The starting design is a nanobody modelled against a carrier domain-containing protein from Oscillospiraceae, or possibly one domain of it.

Target: MIFKINYEKVIINTLKEIASDKNINKDTIILKDIYIDSMGWLQFLIKLEKKLKCTFEPDFLAKGKYETVEDLINGIKNYVNSK

Starting nanobody: QVQLVESGGGLVQAGGSLRLSCAASGSGDYIETVGWYRQAPGKQRELVAVIDLFGSTVYADSVEGRSTISSDNAKNTVYLQLSSLKPEDTAVYYCNAKASEEGGSDILYSYWGQGTQVTVSS

Predicted starting complex, target first:
Amino acid sequence: MIFKINYEKVIINTLKEIASDKNINKDTIILKDIYIDSMGWLQFLIKLEKKLKCTFEPDFLAKGKYETVEDLINGIKNYVNSK
Amino acid sequence: QVQLVESGGGLVQAGGSLRLSCAASGSGDYIETVGWYRQAPGKQRELVAVIDLFGSTVYADSVEGRSTISSDNAKNTVYLQLSSLKPEDTAVYYCNAKASEEGGSDILYSYWGQGTQVTVSS
Repeated sequence: MIFKINYEKVIINTLKEIASDKNINKDTIILKDIYIDSMGWLQFLIKLEKKLKCTFEPDFLAKGKYETVEDLINGIKNYVNSK
Repeated sequence: QVQLVESGGGLVQAGGSLRLSCAASGSGDYIETVGWYRQAPGKQRELVAVIDLFGSTVYADSVEGRSTISSDNAKNTVYLQLSSLKPEDTAVYYCNAKASEEGGSDILYSYWGQGTQVTVSS
């Protein structure tokens, strides 16, 4: 297929925008190294919905167990592909 | 790396139509947009049309209403249908892909085809 989504790029860039932290990468530990409050996580999902042209259920983040950014990337990728 | 090959150019009478094809190949890259550009002798290369991975399109004013960009993901090909052709549409038409590599970088790389000549006679 000629077009495909670069989930790592999209998700990391969105995290960097919300956290104002240019050092975020796929190995970053979310609870330890990312400083985003509840409003910020809501804004993250809203930005992702626009960038990925999809919708997330309101409890998507609460249901997942995401230790690293890579875990989050895989969780979002699997969610979007299951719809 | 992305490799692009254009085809479908040629000589056509004014008022005629052509379909240009851009076949993409390669691996390791995420193509986000494919665009058609053209360059007439002595002029700067200009945008004709672009399509993104969601099917959204943008057209230059000079070809709006006379062109359609589309994709066939199964064939790894983007098409530009040109109709109501005018002598001023004479140019080399280039396919461009903007792609990212694996990873989180926001850098987009441009890849260009060799170009295909379109000549419109009056």

Numbering runs sequentially along each chain, without an antibody scheme. All structures and binding effects described here are computed, and none is measured.

The nanobody sits on the target's N-terminal loop. Its Ile31, Val34, Leu53 and Val78 gather around target Phe3, while its Asn76 hydrogen-bonds to the backbone of target Met1 and Ile2. Binder Glu32 forms a salt bridge with target Lys9, and CDR3 reaches target Asn6 and Glu8.

Each step edits the working design, the best nanobody so far, and is compared with it. Edits carry forward only where stated.

## Step 1: CDR2 and CDR3

Problem: Binder Leu53 rests on target Phe3, Gly103 grazes target Asn6, Glu8 and Lys9, and Leu108 grazes that lysine. What do L53F, G103D and L108P do?

Solution: Predicted affinity is far lower, and no reliable pose emerges. Crowding near target Phe3 or a distorted CDR3 could be responsible.

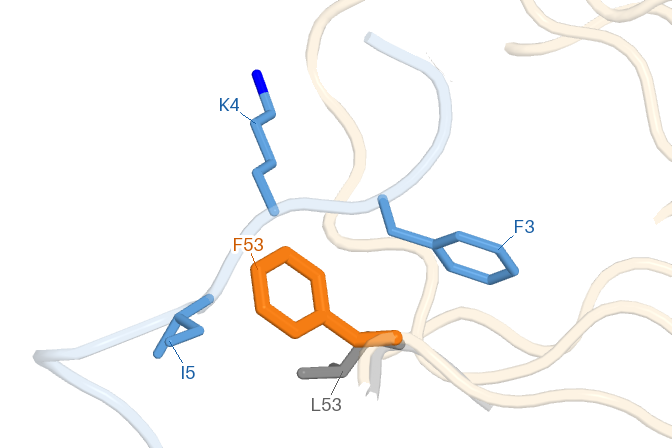
L53F laid onto the earlier pose, with the old side chain gray, the new one orange and target Phe3, Lys4 and Ile5 blue. Only one of the repeated predictions is pictured each time, with dashes for its possible hydrogen bonds; the discussion ignores those that don't recur across predictions.

## Step 2: Aspartate and proline

Problem: Binder Ser56 has no steady partner, and the Gly104 backbone hydrogen-bonds to target Glu8. How do S56D and G104P fare?

Solution: The variant is predicted to bind better, and both edits are kept. Asp56 forms a salt bridge with target Lys53. Pro104 lies against target Glu8 and Ile12, while the backbones of Pro104 and Gly103 bond to target Asn13 and Asn6, respectively. Charge pairing and a stiffer loop may both help.

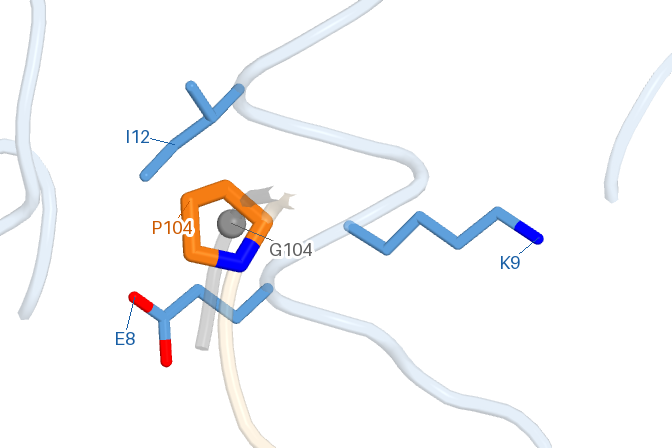
G104P beside target Glu8, Lys9 and Ile12.

## Step 3: Larger CDR3 residues

Problem: The binder's Gly103 backbone bonds to target Asn6, and Asp106 skims target Lys9 and Asn13. What follows from G103N and D106Y?

Solution: A weaker binder is expected. Tyr106 hydrogen-bonds to target Glu8 and covers target Glu8, Lys9 and Ile12, but Pro104 loses its packing and Asn103 holds no steady contact. The new contacts may displace more useful ones.

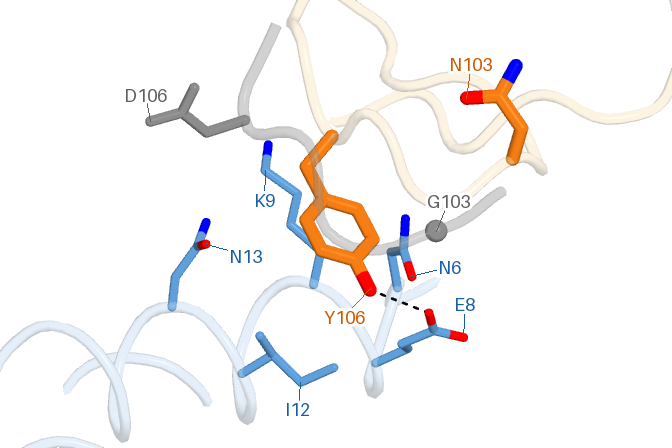
D106Y and G103N with target Asn6, Glu8, Lys9, Ile12 and Asn13.

## Step 4: Two CDR3 acids

Problem: Binder Glu101 bonds through its backbone to target Asn6, while Asp106 hardly reaches target Lys9 and Asn13. What happens with E101Q and D106L?

Solution: Predicted affinity is higher, and both edits join the working design. Gln101 keeps the backbone bond, and Leu106 settles against target Lys9 and Asn13. Added packing or less negative charge near target Glu8 may explain the gain.

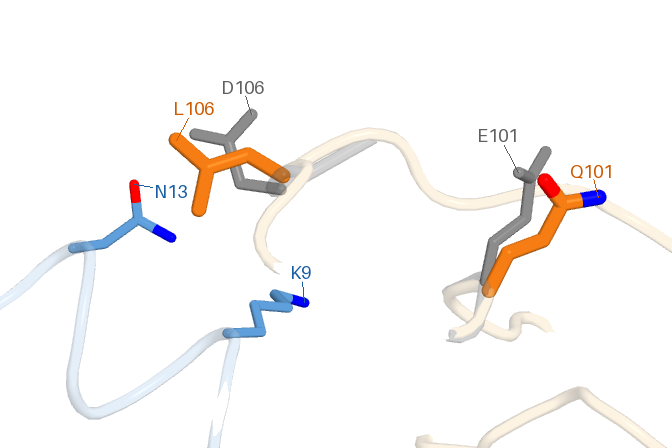
D106L and E101Q with target Lys9 and Asn13.

## Step 5: Alanine and serine

Problem: Binder Val34 touches target Phe3, and Pro104 meets target Glu8, Ile12 and Asn13. What do V34A and P104S change?

Solution: This design is predicted to bind worse. Ala34 still meets target Phe3, and Ser104 retains target Ile12 and Asn13 but loses Glu8. Binder Leu106 also leaves target Lys9, suggesting a looser CDR3.

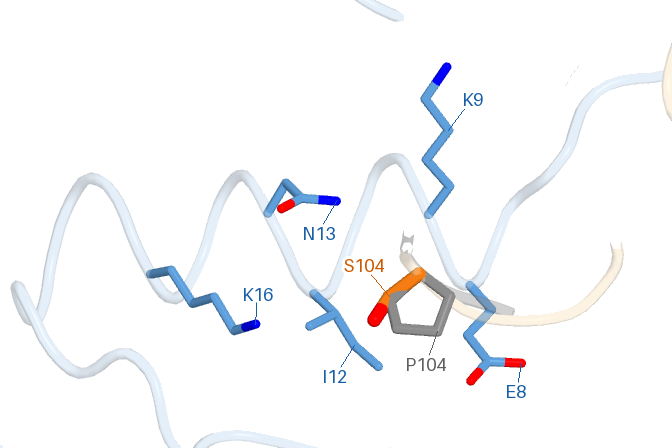
P104S near target Glu8, Lys9, Ile12 and Asn13.

## Step 6: Positions 103 and 108

Problem: Binder Gly103 makes a backbone bond to target Asn6, and Leu108 brushes target Lys9. How do G103D and L108F compare?

Solution: A much weaker binder is expected, with no dependable placement. Aspartate may strain the loop or repel target Glu8, though the phenylalanine could also contribute.

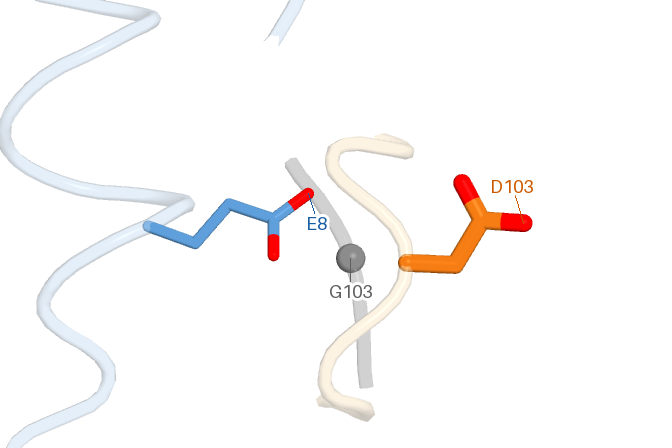
G103D beside target Glu8.

## Step 7: CDR1 and CDR3

Problem: Binder Ile31 lies on target Ile2 and Phe3, Glu102 near the like-charged target Glu8, and Leu106 on target Lys9 and Asn13. What comes of I31N, E102P and L106E?

Solution: Predicted affinity is about unchanged, so the working design stays. Asn31 bonds to the target's Ile2 backbone and still touches Phe3, while Pro102 has no steady contact. Glu106 meets target Asn13 but approaches target Glu17. That possible repulsion, with packing lost from binder Ala24 and Pro104, may offset any gains.

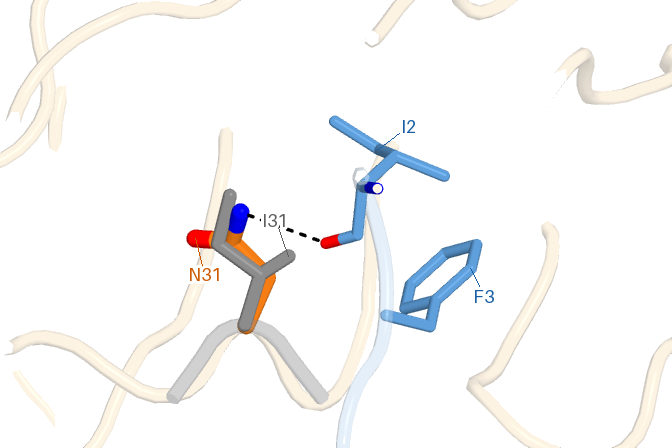
I31N with target Ile2 and Phe3.

## Step 8: Hydrophobic CDR3 edits

Problem: Binder Pro104 sits on target Glu8 and Ile12 and bonds to Asn13, while Leu108 skims target Lys9. What about P104I and L108F?

Solution: The variant is predicted to bind far worse, and its pose is uncertain. Losing proline's constraint may unsettle the loop, but L108F also featured in step 6.

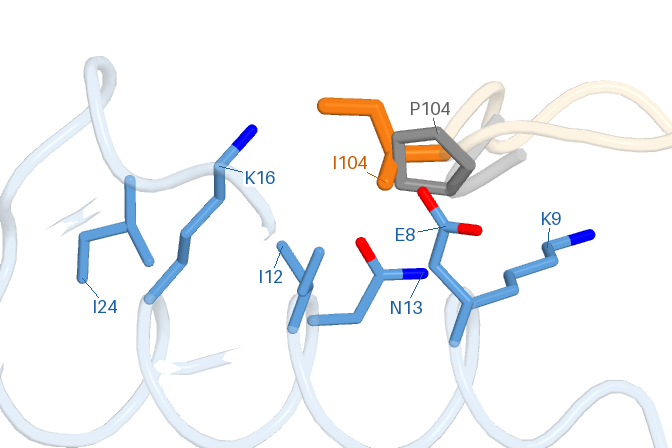
P104I among target Glu8, Lys9, Ile12 and Asn13.

## Step 9: Leucine, glycine and valine

Problem: Binder Ile51 grazes target Phe3, Pro104 meets target Glu8, Ile12 and Asn13, and Leu106 meets target Lys9 and Asn13. What do I51L, P104G and L106V do?

Solution: Predicted affinity is lower. Leu51 gains packing on target Phe3, but Gly104 and Val106 retain only target Asn13, and Gly103 loses its bond to target Asn6. A more flexible, less snug CDR3 probably outweighs the added contact.

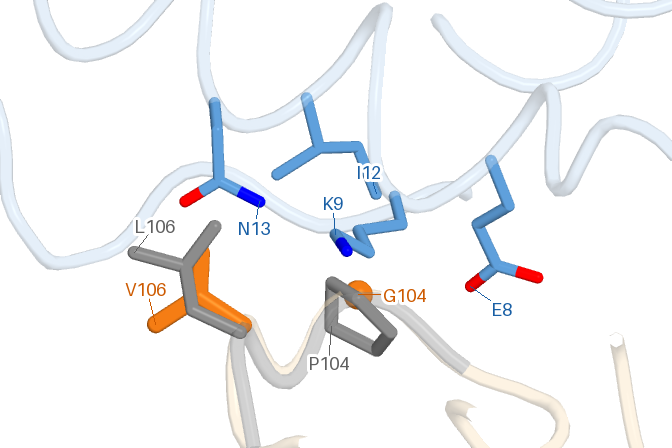
P104G and L106V with target Glu8, Lys9, Ile12 and Asn13.

## Step 10: Two charge changes

Problem: Binder Asp52 scarcely meets target Phe3, while Pro104 contacts target Glu8, Ile12 and Asn13. How do D52G and P104K fare?

Solution: The result is expected to be a far weaker binder, without a trustworthy pose. A flexible lysine may fit poorly near target Lys9, and glycine may loosen CDR2.

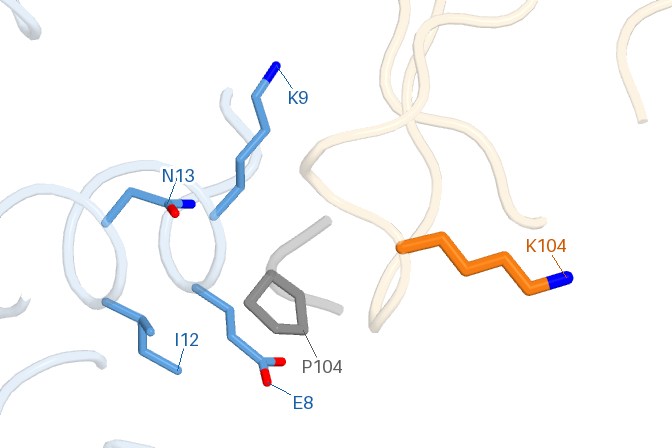
P104K laid onto the earlier pose, with target Glu8, Lys9, Ile12 and Asn13.

## Step 11: The interface rim

Problem: Binder Thr33 only brushes target Phe3, as Leu108 does target Lys9. What follows from T33R and L108G?

Solution: This pair is predicted to bind worse. Arg33 still only brushes target Phe3, and Gly108 has no steady partner. These small contact changes do not explain the result.

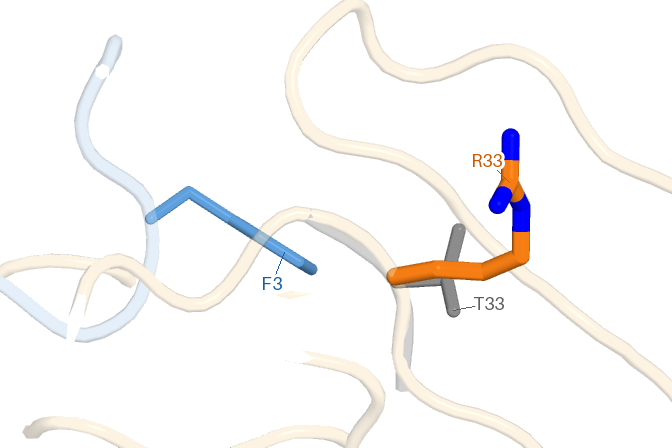
T33R beside target Phe3.

## Step 12: Glutamate and asparagine

Problem: Binder Phe54 leans on target Leu52 and Lys53, and the Gly103 backbone bonds to target Asn6. What happens with F54E and G103N?

Solution: Predicted affinity is much lower, and the binder cannot be placed reliably. Glutamate likely replaces aromatic packing poorly, while asparagine may disturb the CDR3 turn.

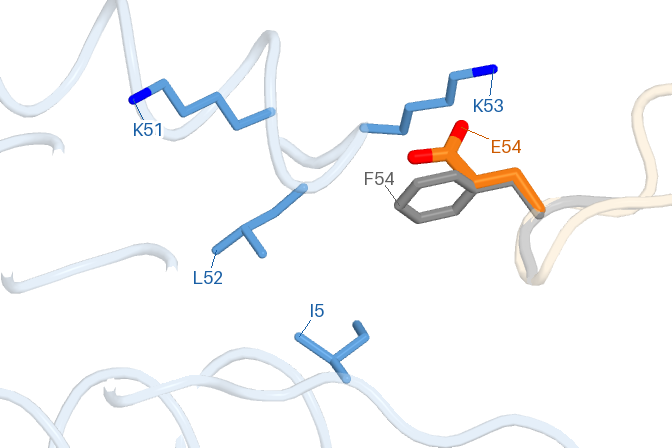
F54E laid onto the earlier pose, with target Ile5, Lys51, Leu52 and Lys53.

## Step 13: Tryptophan and glutamine

Problem: Binder Tyr30 lies along target Lys4, Ile5 and Asn6, and Ser105 grazes target Lys9. What do Y30W and S105Q bring?

Solution: The design is predicted to bind far worse, with no convincing pose. Tryptophan may not fit tyrosine's space, although its effect cannot be separated from glutamine's.

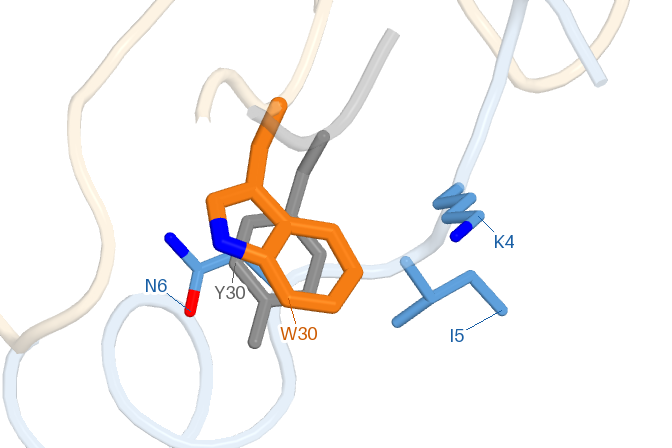
Y30W with target Lys4, Ile5 and Asn6.

## Step 14: Three polar edits

Problem: Binder Ile31 touches target Ile2 and Phe3, Val58 has no steady contact, and Leu106 touches target Lys9 and Asn13. What comes of I31N, V58N and L106E?

Solution: A stronger binder is expected, and all three edits are kept. Asn31 bonds to the target's Ile2 backbone while retaining Phe3, Glu106 rests on target Asn13, and binder Val78 gains contact with target Ile2. An amide plausibly suits this exposed backbone.

Step 7 shared two of these edits without a predicted gain, so adding Asn58 or retaining Glu102 may matter. Asn58 has no steady target contact, leaving the cause unclear.

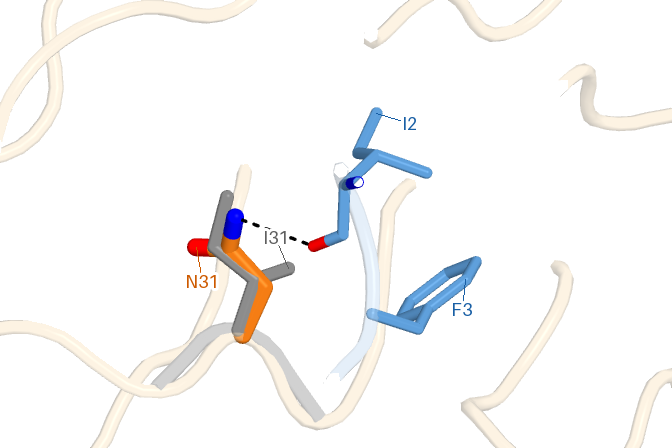
I31N beside target Ile2 and Phe3.

## Step 15: Positions 30, 103 and 108

Problem: Binder Tyr30 covers target Lys4 through Asn6, Gly103 bonds to that asparagine, and Leu108 skims target Lys9. How do Y30R, G103T and L108V fare?

Solution: Predicted affinity is far lower, and the pose is unresolved. Losing the aromatic ring or putting a branched residue in the turn could each be costly.

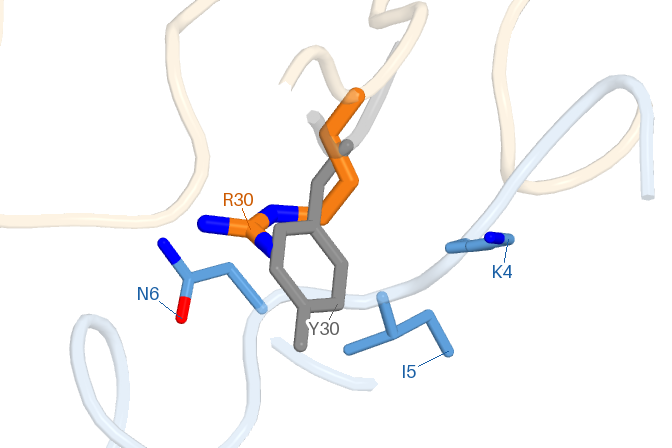
Y30R with target Lys4, Ile5 and Asn6.

## Step 16: Either side of the proline

Problem: The binder's Gly103 backbone bonds to target Asn6, and Ser105 brushes target Lys9. What do G103D and S105N do?

Solution: This variant is predicted to bind much worse. Asp103 has no steady contact, and Asn105 only grazes target Lys9 and Asn13. Binder Pro104 and Glu106 both lose their hold on target Asn13, suggesting that the loop shifts.

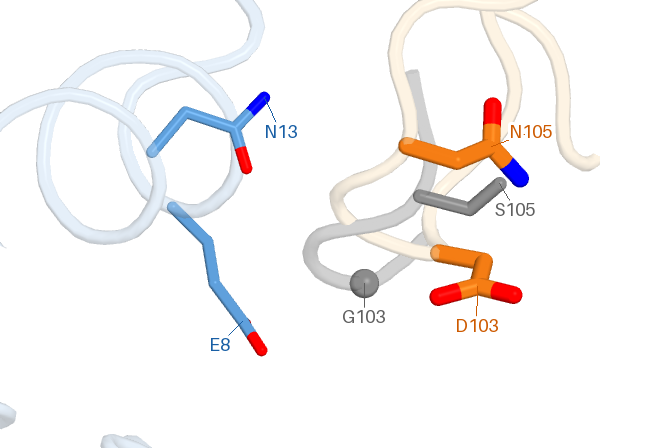
G103D and S105N with target Glu8 and Asn13.

## Step 17: Two phenylalanines

Problem: Binder Tyr30 rests on target Lys4, Ile5 and Asn6, and Leu53 on target Phe3. What about Y30F and L53F?

Solution: A far weaker binder is expected, with no reliable placement. The tyrosine hydroxyl may matter, or Phe53 may crowd target Phe3, as suspected in step 1.

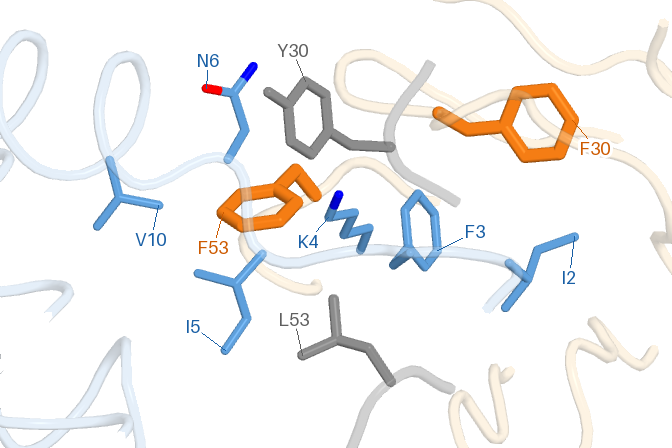
Y30F and L53F with target Ile2 through Asn6 and Val10.

## Step 18: Leucine and tyrosine

Problem: Binder Val34 now meets target Ile2 and Phe3, while Ser105 hardly touches target Lys9. What follows from V34L and S105Y?

Solution: Predicted affinity is lower. Both positions keep the same partners, so the contacts offer no explanation, though added bulk may cause strain.

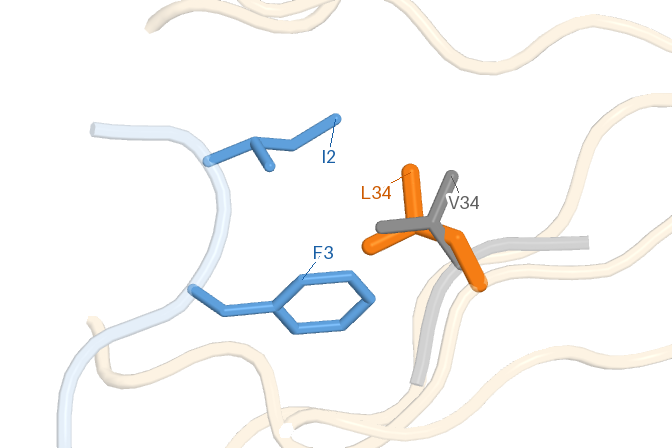
V34L beside target Ile2 and Phe3.

## What this target wants

The best design comes from step 14 and carries I31N, S56D, V58N, E101Q, G104P and D106E. It is predicted to bind far better than the start, with a confidently modelled interface.

Final nanobody: QVQLVESGGGLVQAGGSLRLSCAASGSGDYNETVGWYRQAPGKQRELVAVIDLFGDTNYADSVEGRSTISSDNAKNTVYLQLSSLKPEDTAVYYCNAKASQEGPSEILYSYWGQGTQVTVSS

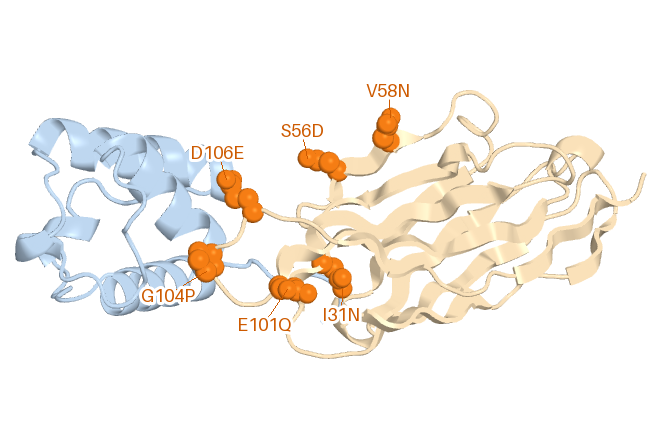
The final complex, with the target pale blue, the binder pale orange and side chains that differ from the start as orange spheres.

The predictions favor medium-sized aliphatic residues, binder Val34, Ile51 and Leu53, around target Phe3, with the amides of binder Asn31, Asn73 and Asn76 bonding to the target's N-terminal backbone. Binder Tyr30 and Phe54 supply aromatic packing, while the acids Glu32 and Asp56 pair with target Lys9 and Lys53.

In CDR3, they favor Gly103 followed by Pro104, which appears to shape a turn against target Asn6, Glu8, Ile12 and Asn13. Binder position 106 accommodates leucine or glutamate against target Asn13.

The predictions argue against replacing binder Tyr30, Gly103, Pro104 or even the lightly contacting Leu108, and against resizing Val34, enlarging Leu53 or making Phe54 acidic. Because every step combines edits, each single-position preference remains an inference.